# Reshaping a minibinder against a SinR family protein

An exposed tryptophan, the first of a consecutive pair on one strand, marked the site on this bacterial SinR family protein. Beyond it ran a loop bearing histidine and tyrosine, and nearby helices supplied charged side chains. The binder, 93 residues long, met this surface with strands and loops.

Target sequence: MKIYLVTYDYKGSSEKYSGLFEKLKKFKGWWHYLKNSWLIKTPKNADQIMSYIEDELDDDINLLIVEVGKDYQGWLSEKAWKWIHRNLDDD

Starting binder: GKVTVYEKEYGLTIDIDFDNKTANVTADGLEVEYLTDPAFSFDEEDGIGQISVLIRVKDKNGVWHVIFLSLSVEYDAKTDTYDIEVRVFKDDQ

Predicted complex (target, then binder):
Amino acid sequence: MKIYLVTYDYKGSSEKYSGLFEKLKKFKGWWHYLKNSWLIKTPKNADQIMSYIEDELDDDINLLIVEVGKDYQGWLSEKAWKWIHRNLDDD
Amino acid sequence: GKVTVYEKEYGLTIDIDFDNKTANVTADGLEVEYLTDPAFSFDEEDGIGQISVLIRVKDKNGVWHVIFLSLSVEYDAKTDTYDIEVRVFKDDQ
């Protein structure tokens, strides 16, 4: 299992990206404690993740997928951190 | 376990059934539409989870507001209690 940061910017309403959000919530694990950023847990690589979600994207959104390693830091709530420590430390 | 949580900005009532993994969002006298299904991400071992749903809420003036409703959940098995924080991400910056 791998963990990815999925982060994006879009113009207009989030309503038109509801399909993207449904797909992100289909992954084995997901984390959404930042407005425009998710962590997802999957055995897939970045190309496979992009192939899964690309039909939900258009010219008004920019999106980046990056695999998360073990060198991380942040300023987050306790509940947000507990998920990160559980899922990024289990390798 | 079943829990009811209130969100003050939009006057929402969120009825959660953790056993069946369902969530129902209502607003007294207003309309709520689900743009995504409510989804649960829950670590049963630590009792830590998140519930997420994108909704539209129609205010008293007939104006729709799109929000991400996010609930952070911590379950304490020793007391059989849920600690739930409600977070709203709005479309406006």

All structures and binding outcomes here were computed rather than measured. Each round changed the baseline, meaning the best design up to that point.

## Round 1: R56Y and F89L

Introducing R56Y and F89L gave a large decline in predicted binding. Both were strand positions: R56 had formed a salt bridge with the target's E15, while F89 had lain along the target loop from H32 to K35. The variant could not be placed reliably, so neither the culprit nor any new contacts could be identified.

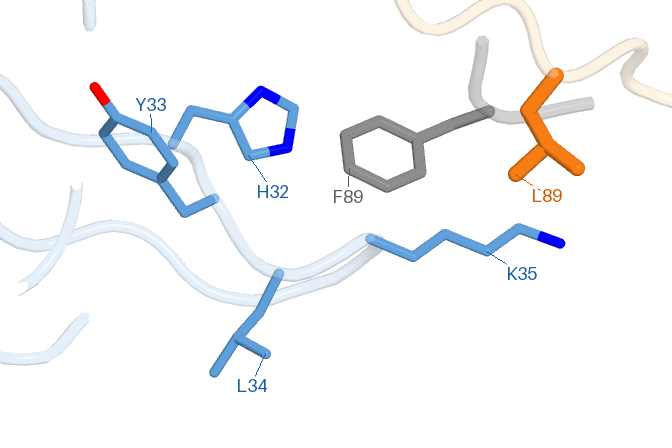
F89L, laid onto the earlier design's pose, near target H32, Y33, L34 and K35, with the old side chain gray, the new one orange and target residues blue. The close-ups each come from a single predicted structure, whose polar contacts are dashed; some don't hold up in repeat predictions, and the text doesn't count them.

## Round 2: T36S and D43S

Once T36S and D43S were made, the binder was predicted to grip more loosely than the baseline. In its loop, T36 had touched target S18 and E22 and hydrogen-bonded to K25; serine engaged only E22. On a strand, D43 gave up its salt bridge to target R86, and its serine found no steady partner. Either loss could have contributed.

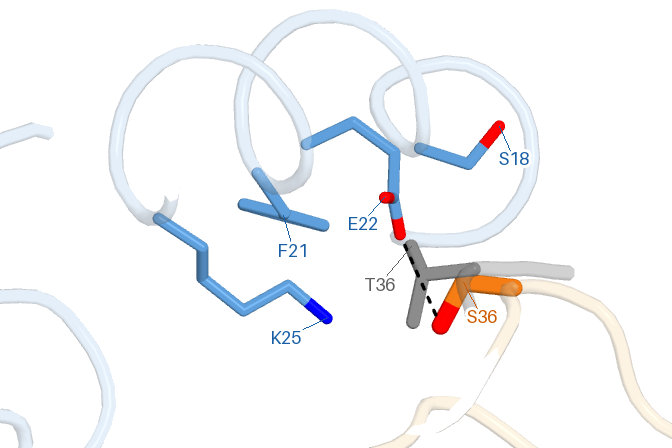
T36S with target S18, F21, E22 and K25.

## Round 3: D46Y and Q50V

The D46Y and Q50V variant was a worse predicted binder than the baseline. Tyrosine at loop position 46 leaned against target R86 but could not keep the salt bridge. Valine at strand position 50 still touched target W30 and Y33, but lacked glutamine's amide for bonding to the H32 backbone. Shedding both polar interactions together may have been the cost.

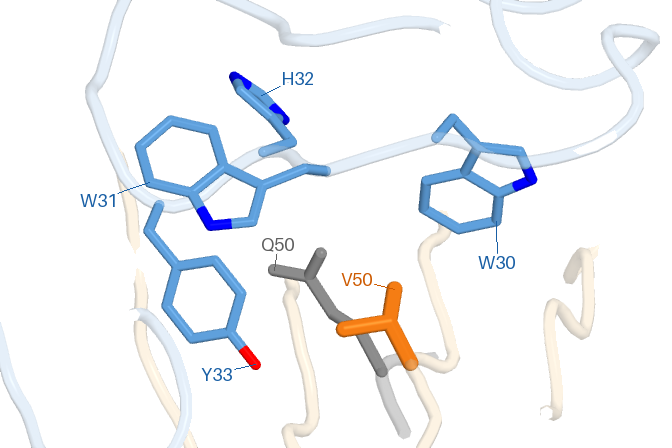
Q50V with target W30, W31, H32 and Y33.

## Round 4: I51Y and R87I

I51Y with R87I left the binder on par with the baseline in predicted binding. Both sat on strands at the margin of the contact. Position 51 only grazed target W30 with either side chain, while isoleucine at 87 settled against target Y33, which arginine had merely brushed. The binder's Q50 meanwhile lost its hold on H32 and Y33, perhaps offsetting that gain.

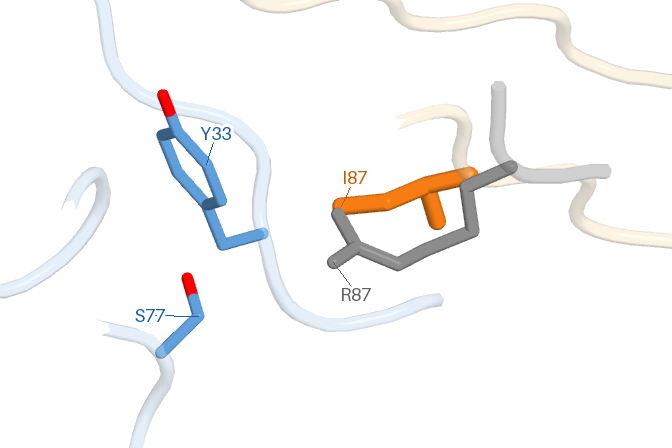
R87I with target Y33 and S77.

## Round 5: D37N and L54A

Introducing D37N and L54A brought a decline in predicted binding. Asparagine at strand position 37 kept the backbone hydrogen bonds to target E22 and K25 and removed a negative charge near E22, which looked harmless. On the next strand, L54 had rested against target S18 and F21, and alanine was too short to reach them. I suspected the lost leucine, though it was not tested alone.

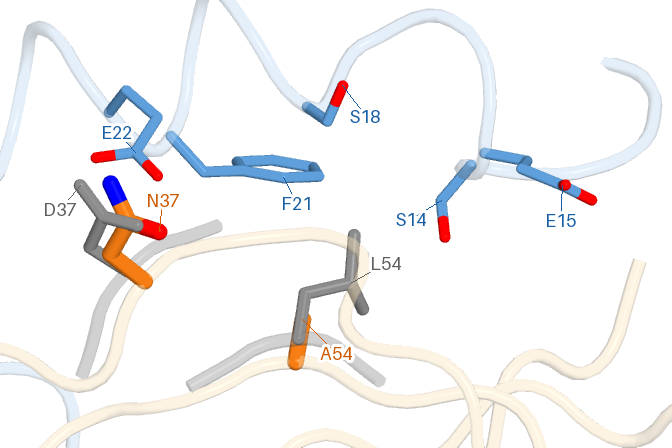
D37N and L54A with target S14, E15, S18, F21 and E22.

## Round 6: S41N

With S41N in place, the modelled grip was about as tight as the baseline's. This strand position lay against target W30, and asparagine kept that contact while adding a hydrogen bond to the tryptophan's backbone. Either small polar side chain apparently fitted, and the added bond brought no evident gain.

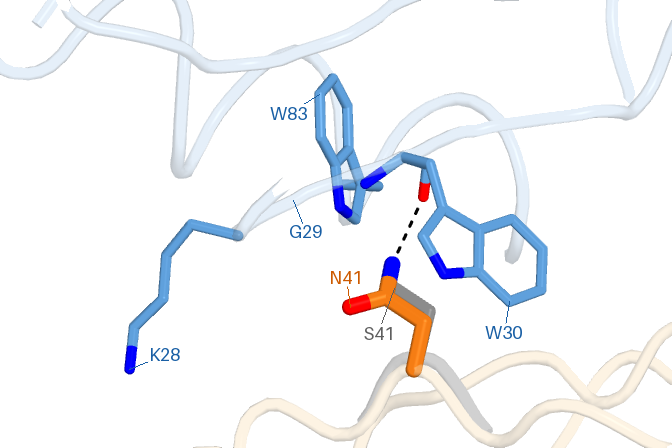
S41N with target K28, G29, W30 and W83.

## Round 7: D83E

The D83E variant was predicted to be as good a binder as the baseline. From its strand, D83 had formed a salt bridge with target K79. Glutamate preserved it and also lay along the lysine, whose flexibility presumably accommodated either length.

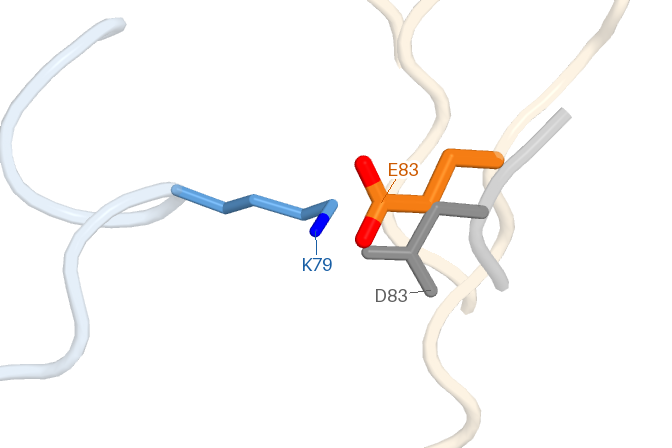
D83E with target K79.

## Round 8: V66K

V66K made the binder inferior to the baseline in predicted binding. The strand valine had only skimmed target S13, S14 and E15; lysine hydrogen-bonded to S13 but formed no salt bridge with E15. Contacts shifted elsewhere, with the binder's T36, D43 and I48 releasing target K25, R86 and K82, respectively. Fitting a long polar side chain here may have nudged the whole binder.

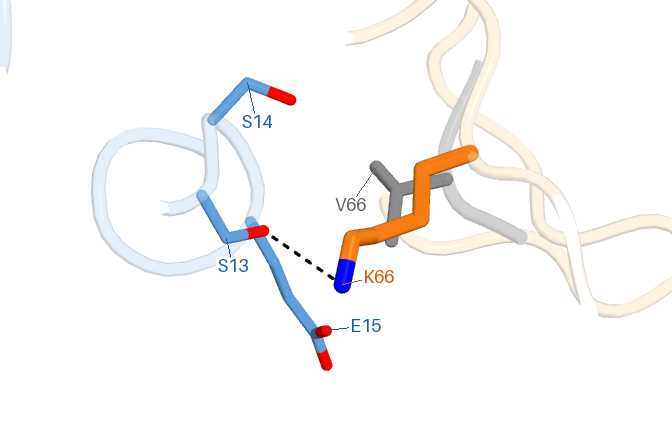
V66K with target S13, S14 and E15.

## Round 9: A39G

Introducing A39G gave an improvement in predicted binding. The strand alanine had pressed against target K25 and W30, whereas glycine hardly touched them, so the contacts did not explain the gain. Removing the methyl group may have let the strand settle more comfortably. This variant became the baseline.

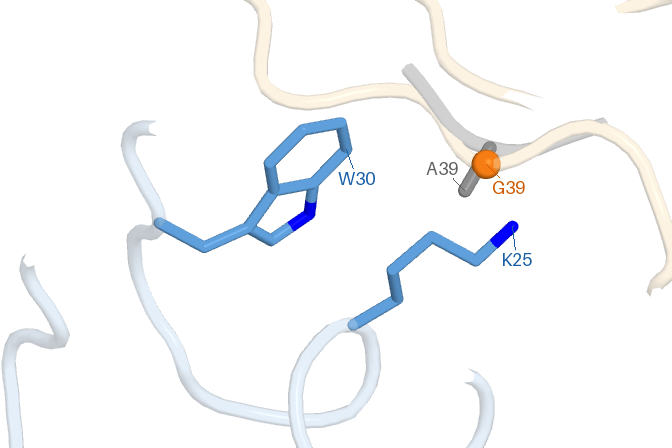
A39G with target K25 and W30.

## Round 10: L35N and R56Y

Once L35N and R56Y were made, the predicted grip was far looser than the baseline's, and no trustworthy pose emerged. The loop residue L35 had lain against target E15. R56 only brushed E15 in this baseline, so a broken salt bridge was an unlikely explanation. Tyrosine at 56, shared with round 1, may have fitted poorly, but both times it had a companion change.

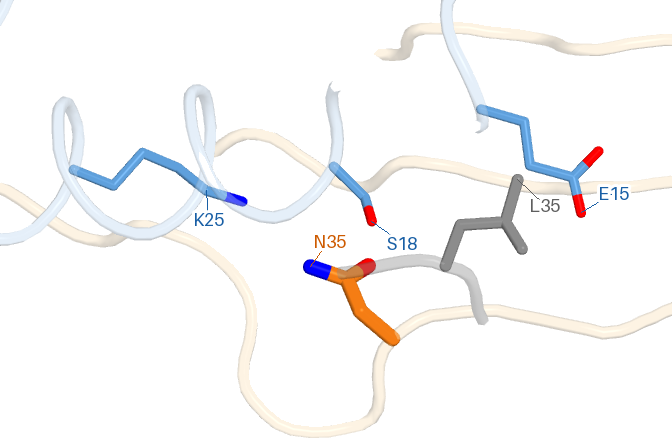
L35N, laid onto the earlier design's pose, with target E15, S18 and K25.

## Round 11: G49A and V73L

The G49A and V73L variant bound about as well as the baseline in the prediction. These strand residues had made only glancing contact with target Y33 and K79, respectively, and neither replacement touched the target steadily. Nearby, the binder's Q50 moved its hydrogen bond from the target's H32 backbone to that of W30, and E45 paired with target R86, with no evident net effect.

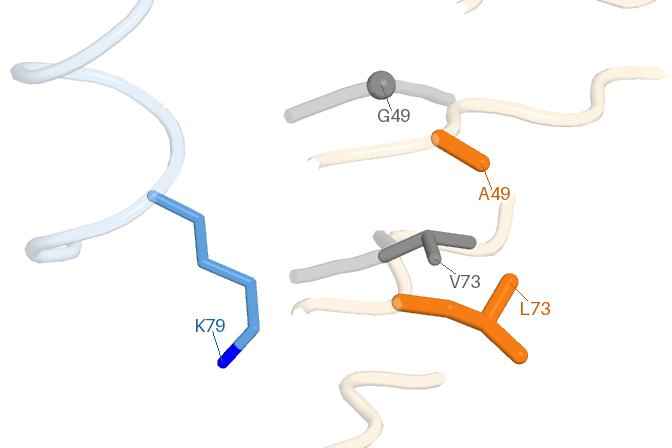
V73L and G49A with target K79.

## Round 12: D37H and F68D

D37H with F68D made the binder superior to the baseline in predicted binding. Histidine kept the backbone bonds to target E22 and K25, and replaced an acid facing E22 with a ring that touched and hydrogen-bonded to it. At strand position 68, aspartate traded phenylalanine's contacts with target F21, H32 and W38 for a hydrogen bond to H32. Better polar pairing was a plausible reason, though the credit could not be divided. Both changes joined A39G in the baseline.

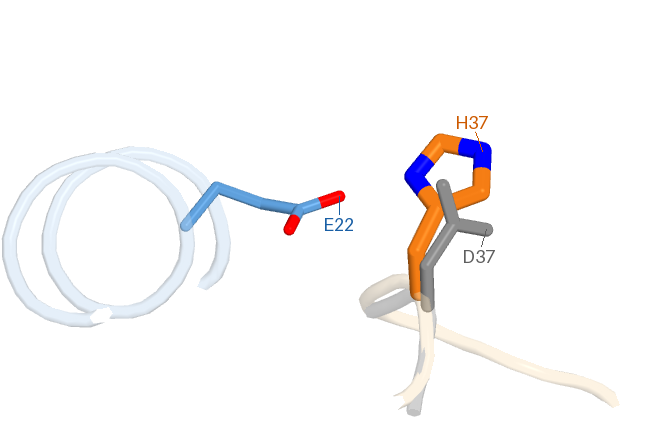
D37H with target E22.

## Round 13: V66Q and D91K

Introducing V66Q and D91K produced a decline in predicted binding. Glutamine exchanged valine's contact with target E15 for hydrogen bonds to S13 and the neighbouring backbone. The loop residue D91 had been hydrogen-bonded to target S13 and S14; lysine lost those bonds, touching S14 and reaching the K35 backbone instead. Either the lost aspartate or, as in round 8, a longer polar residue at 66 could have been responsible.

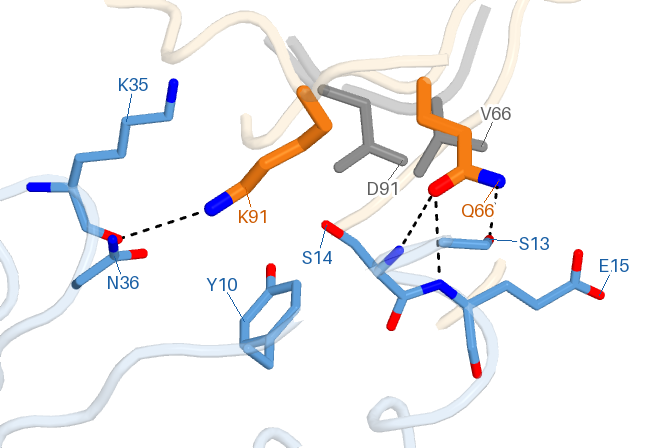
D91K and V66Q with target Y10, S13, S14, E15, K35 and N36.

## Round 14: D83S

After D83S, the binder was expected to grip about as tightly as the baseline. Serine replaced the salt bridge to target K79 with a hydrogen bond. Together with round 7, this suggested that a polar partner sufficed, perhaps because the binder's E85 also supplied an acid to that lysine.

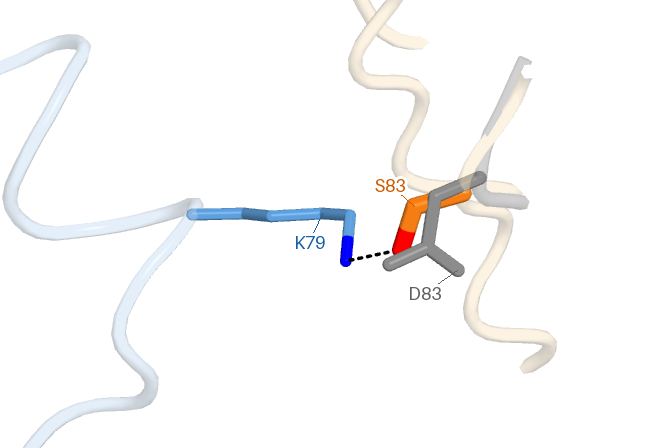
D83S with target K79.

## Round 15: S41F and D91N

The S41F and D91N variant was a far worse predicted binder than the baseline. Serine had by now acquired a hydrogen bond to the target's W30 backbone; phenylalanine could not make it and only grazed W30 and W83. Asparagine at 91 bonded to target Y10 and touched S14, but abandoned the hydrogen bonds to both serines. Bulk at 41 and the missing acid at 91 were both plausible causes.

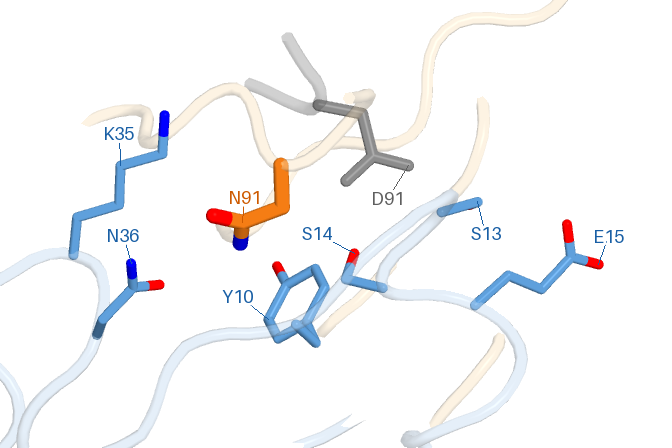
D91N with target Y10, S13, S14, E15, K35 and N36.

## Round 16: D46Q

D46Q left predicted binding on par with the baseline. Glutamine gave up the salt bridge to target R86 but still lay against the arginine and hydrogen-bonded to it. The charge therefore seemed dispensable in this design, so its loss alone might not have explained round 3.

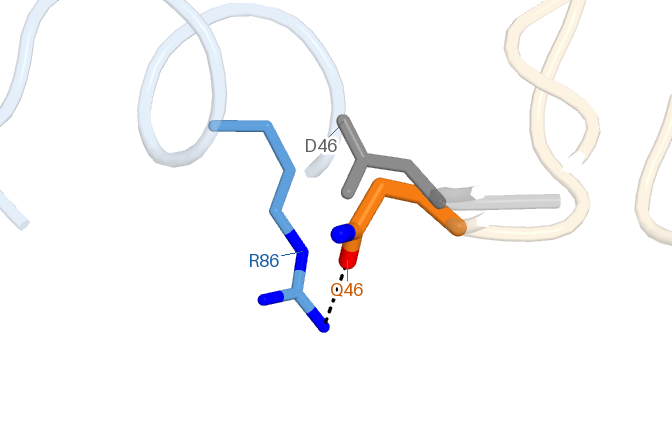
D46Q with target R86.

## The final design

The best design came from round 12 and carried D37H, A39G and F68D. Its predicted binding was far better than the starting design's, and its interface was modelled with confidence.

Final binder: GKVTVYEKEYGLTIDIDFDNKTANVTADGLEVEYLTHPGFSFDEEDGIGQISVLIRVKDKNGVWHVIDLSLSVEYDAKTDTYDIEVRVFKDDQ

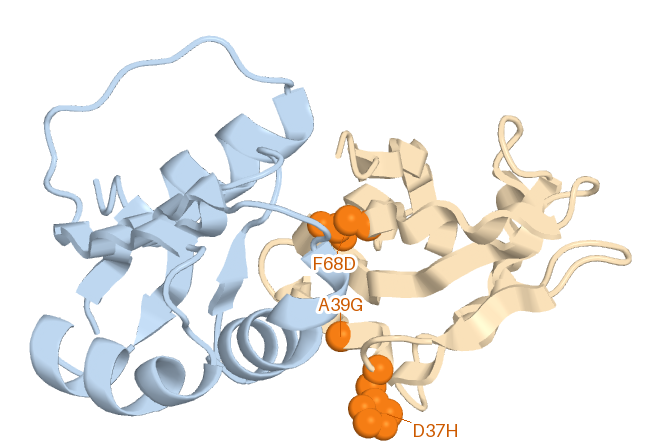
The whole final complex, with the target pale blue, the binder pale orange and side chains that differ from the start as orange spheres.

## What this target wants from a binder

Around target K25 and W30, the predictions favored small residues: glycine at binder position 39, and serine or asparagine at 41. The binder's Q50 and S52 also lay against W30. Along the target helix bearing S18, F21 and E22, the favored design kept T36 and the hydrophobic L54, and placed histidine at 37 opposite the glutamate. That histidine arrived together with aspartate at 68, which bonded to target H32.

The binder's F89 covered the target loop from H32 to K35, and D91 hydrogen-bonded to target S13 and S14. Variants replacing either fared worse in the predictions, though always with a second change. Facing the basic target residues K79, K82 and R86, the binder carried acids at 46, 74, 83 and 85, yet a neutral hydrogen-bonding side chain served about as well at either 46 or 83.

The clearest thing to avoid was lysine at 66, where compact valine was favored. Tyrosine at 56 and phenylalanine at 41 were suspects in the largest predicted losses, without being isolated. Overall, the predictions favored a close, uncrowded fit with compatible polar partners, and extra contacts alone did not reliably help.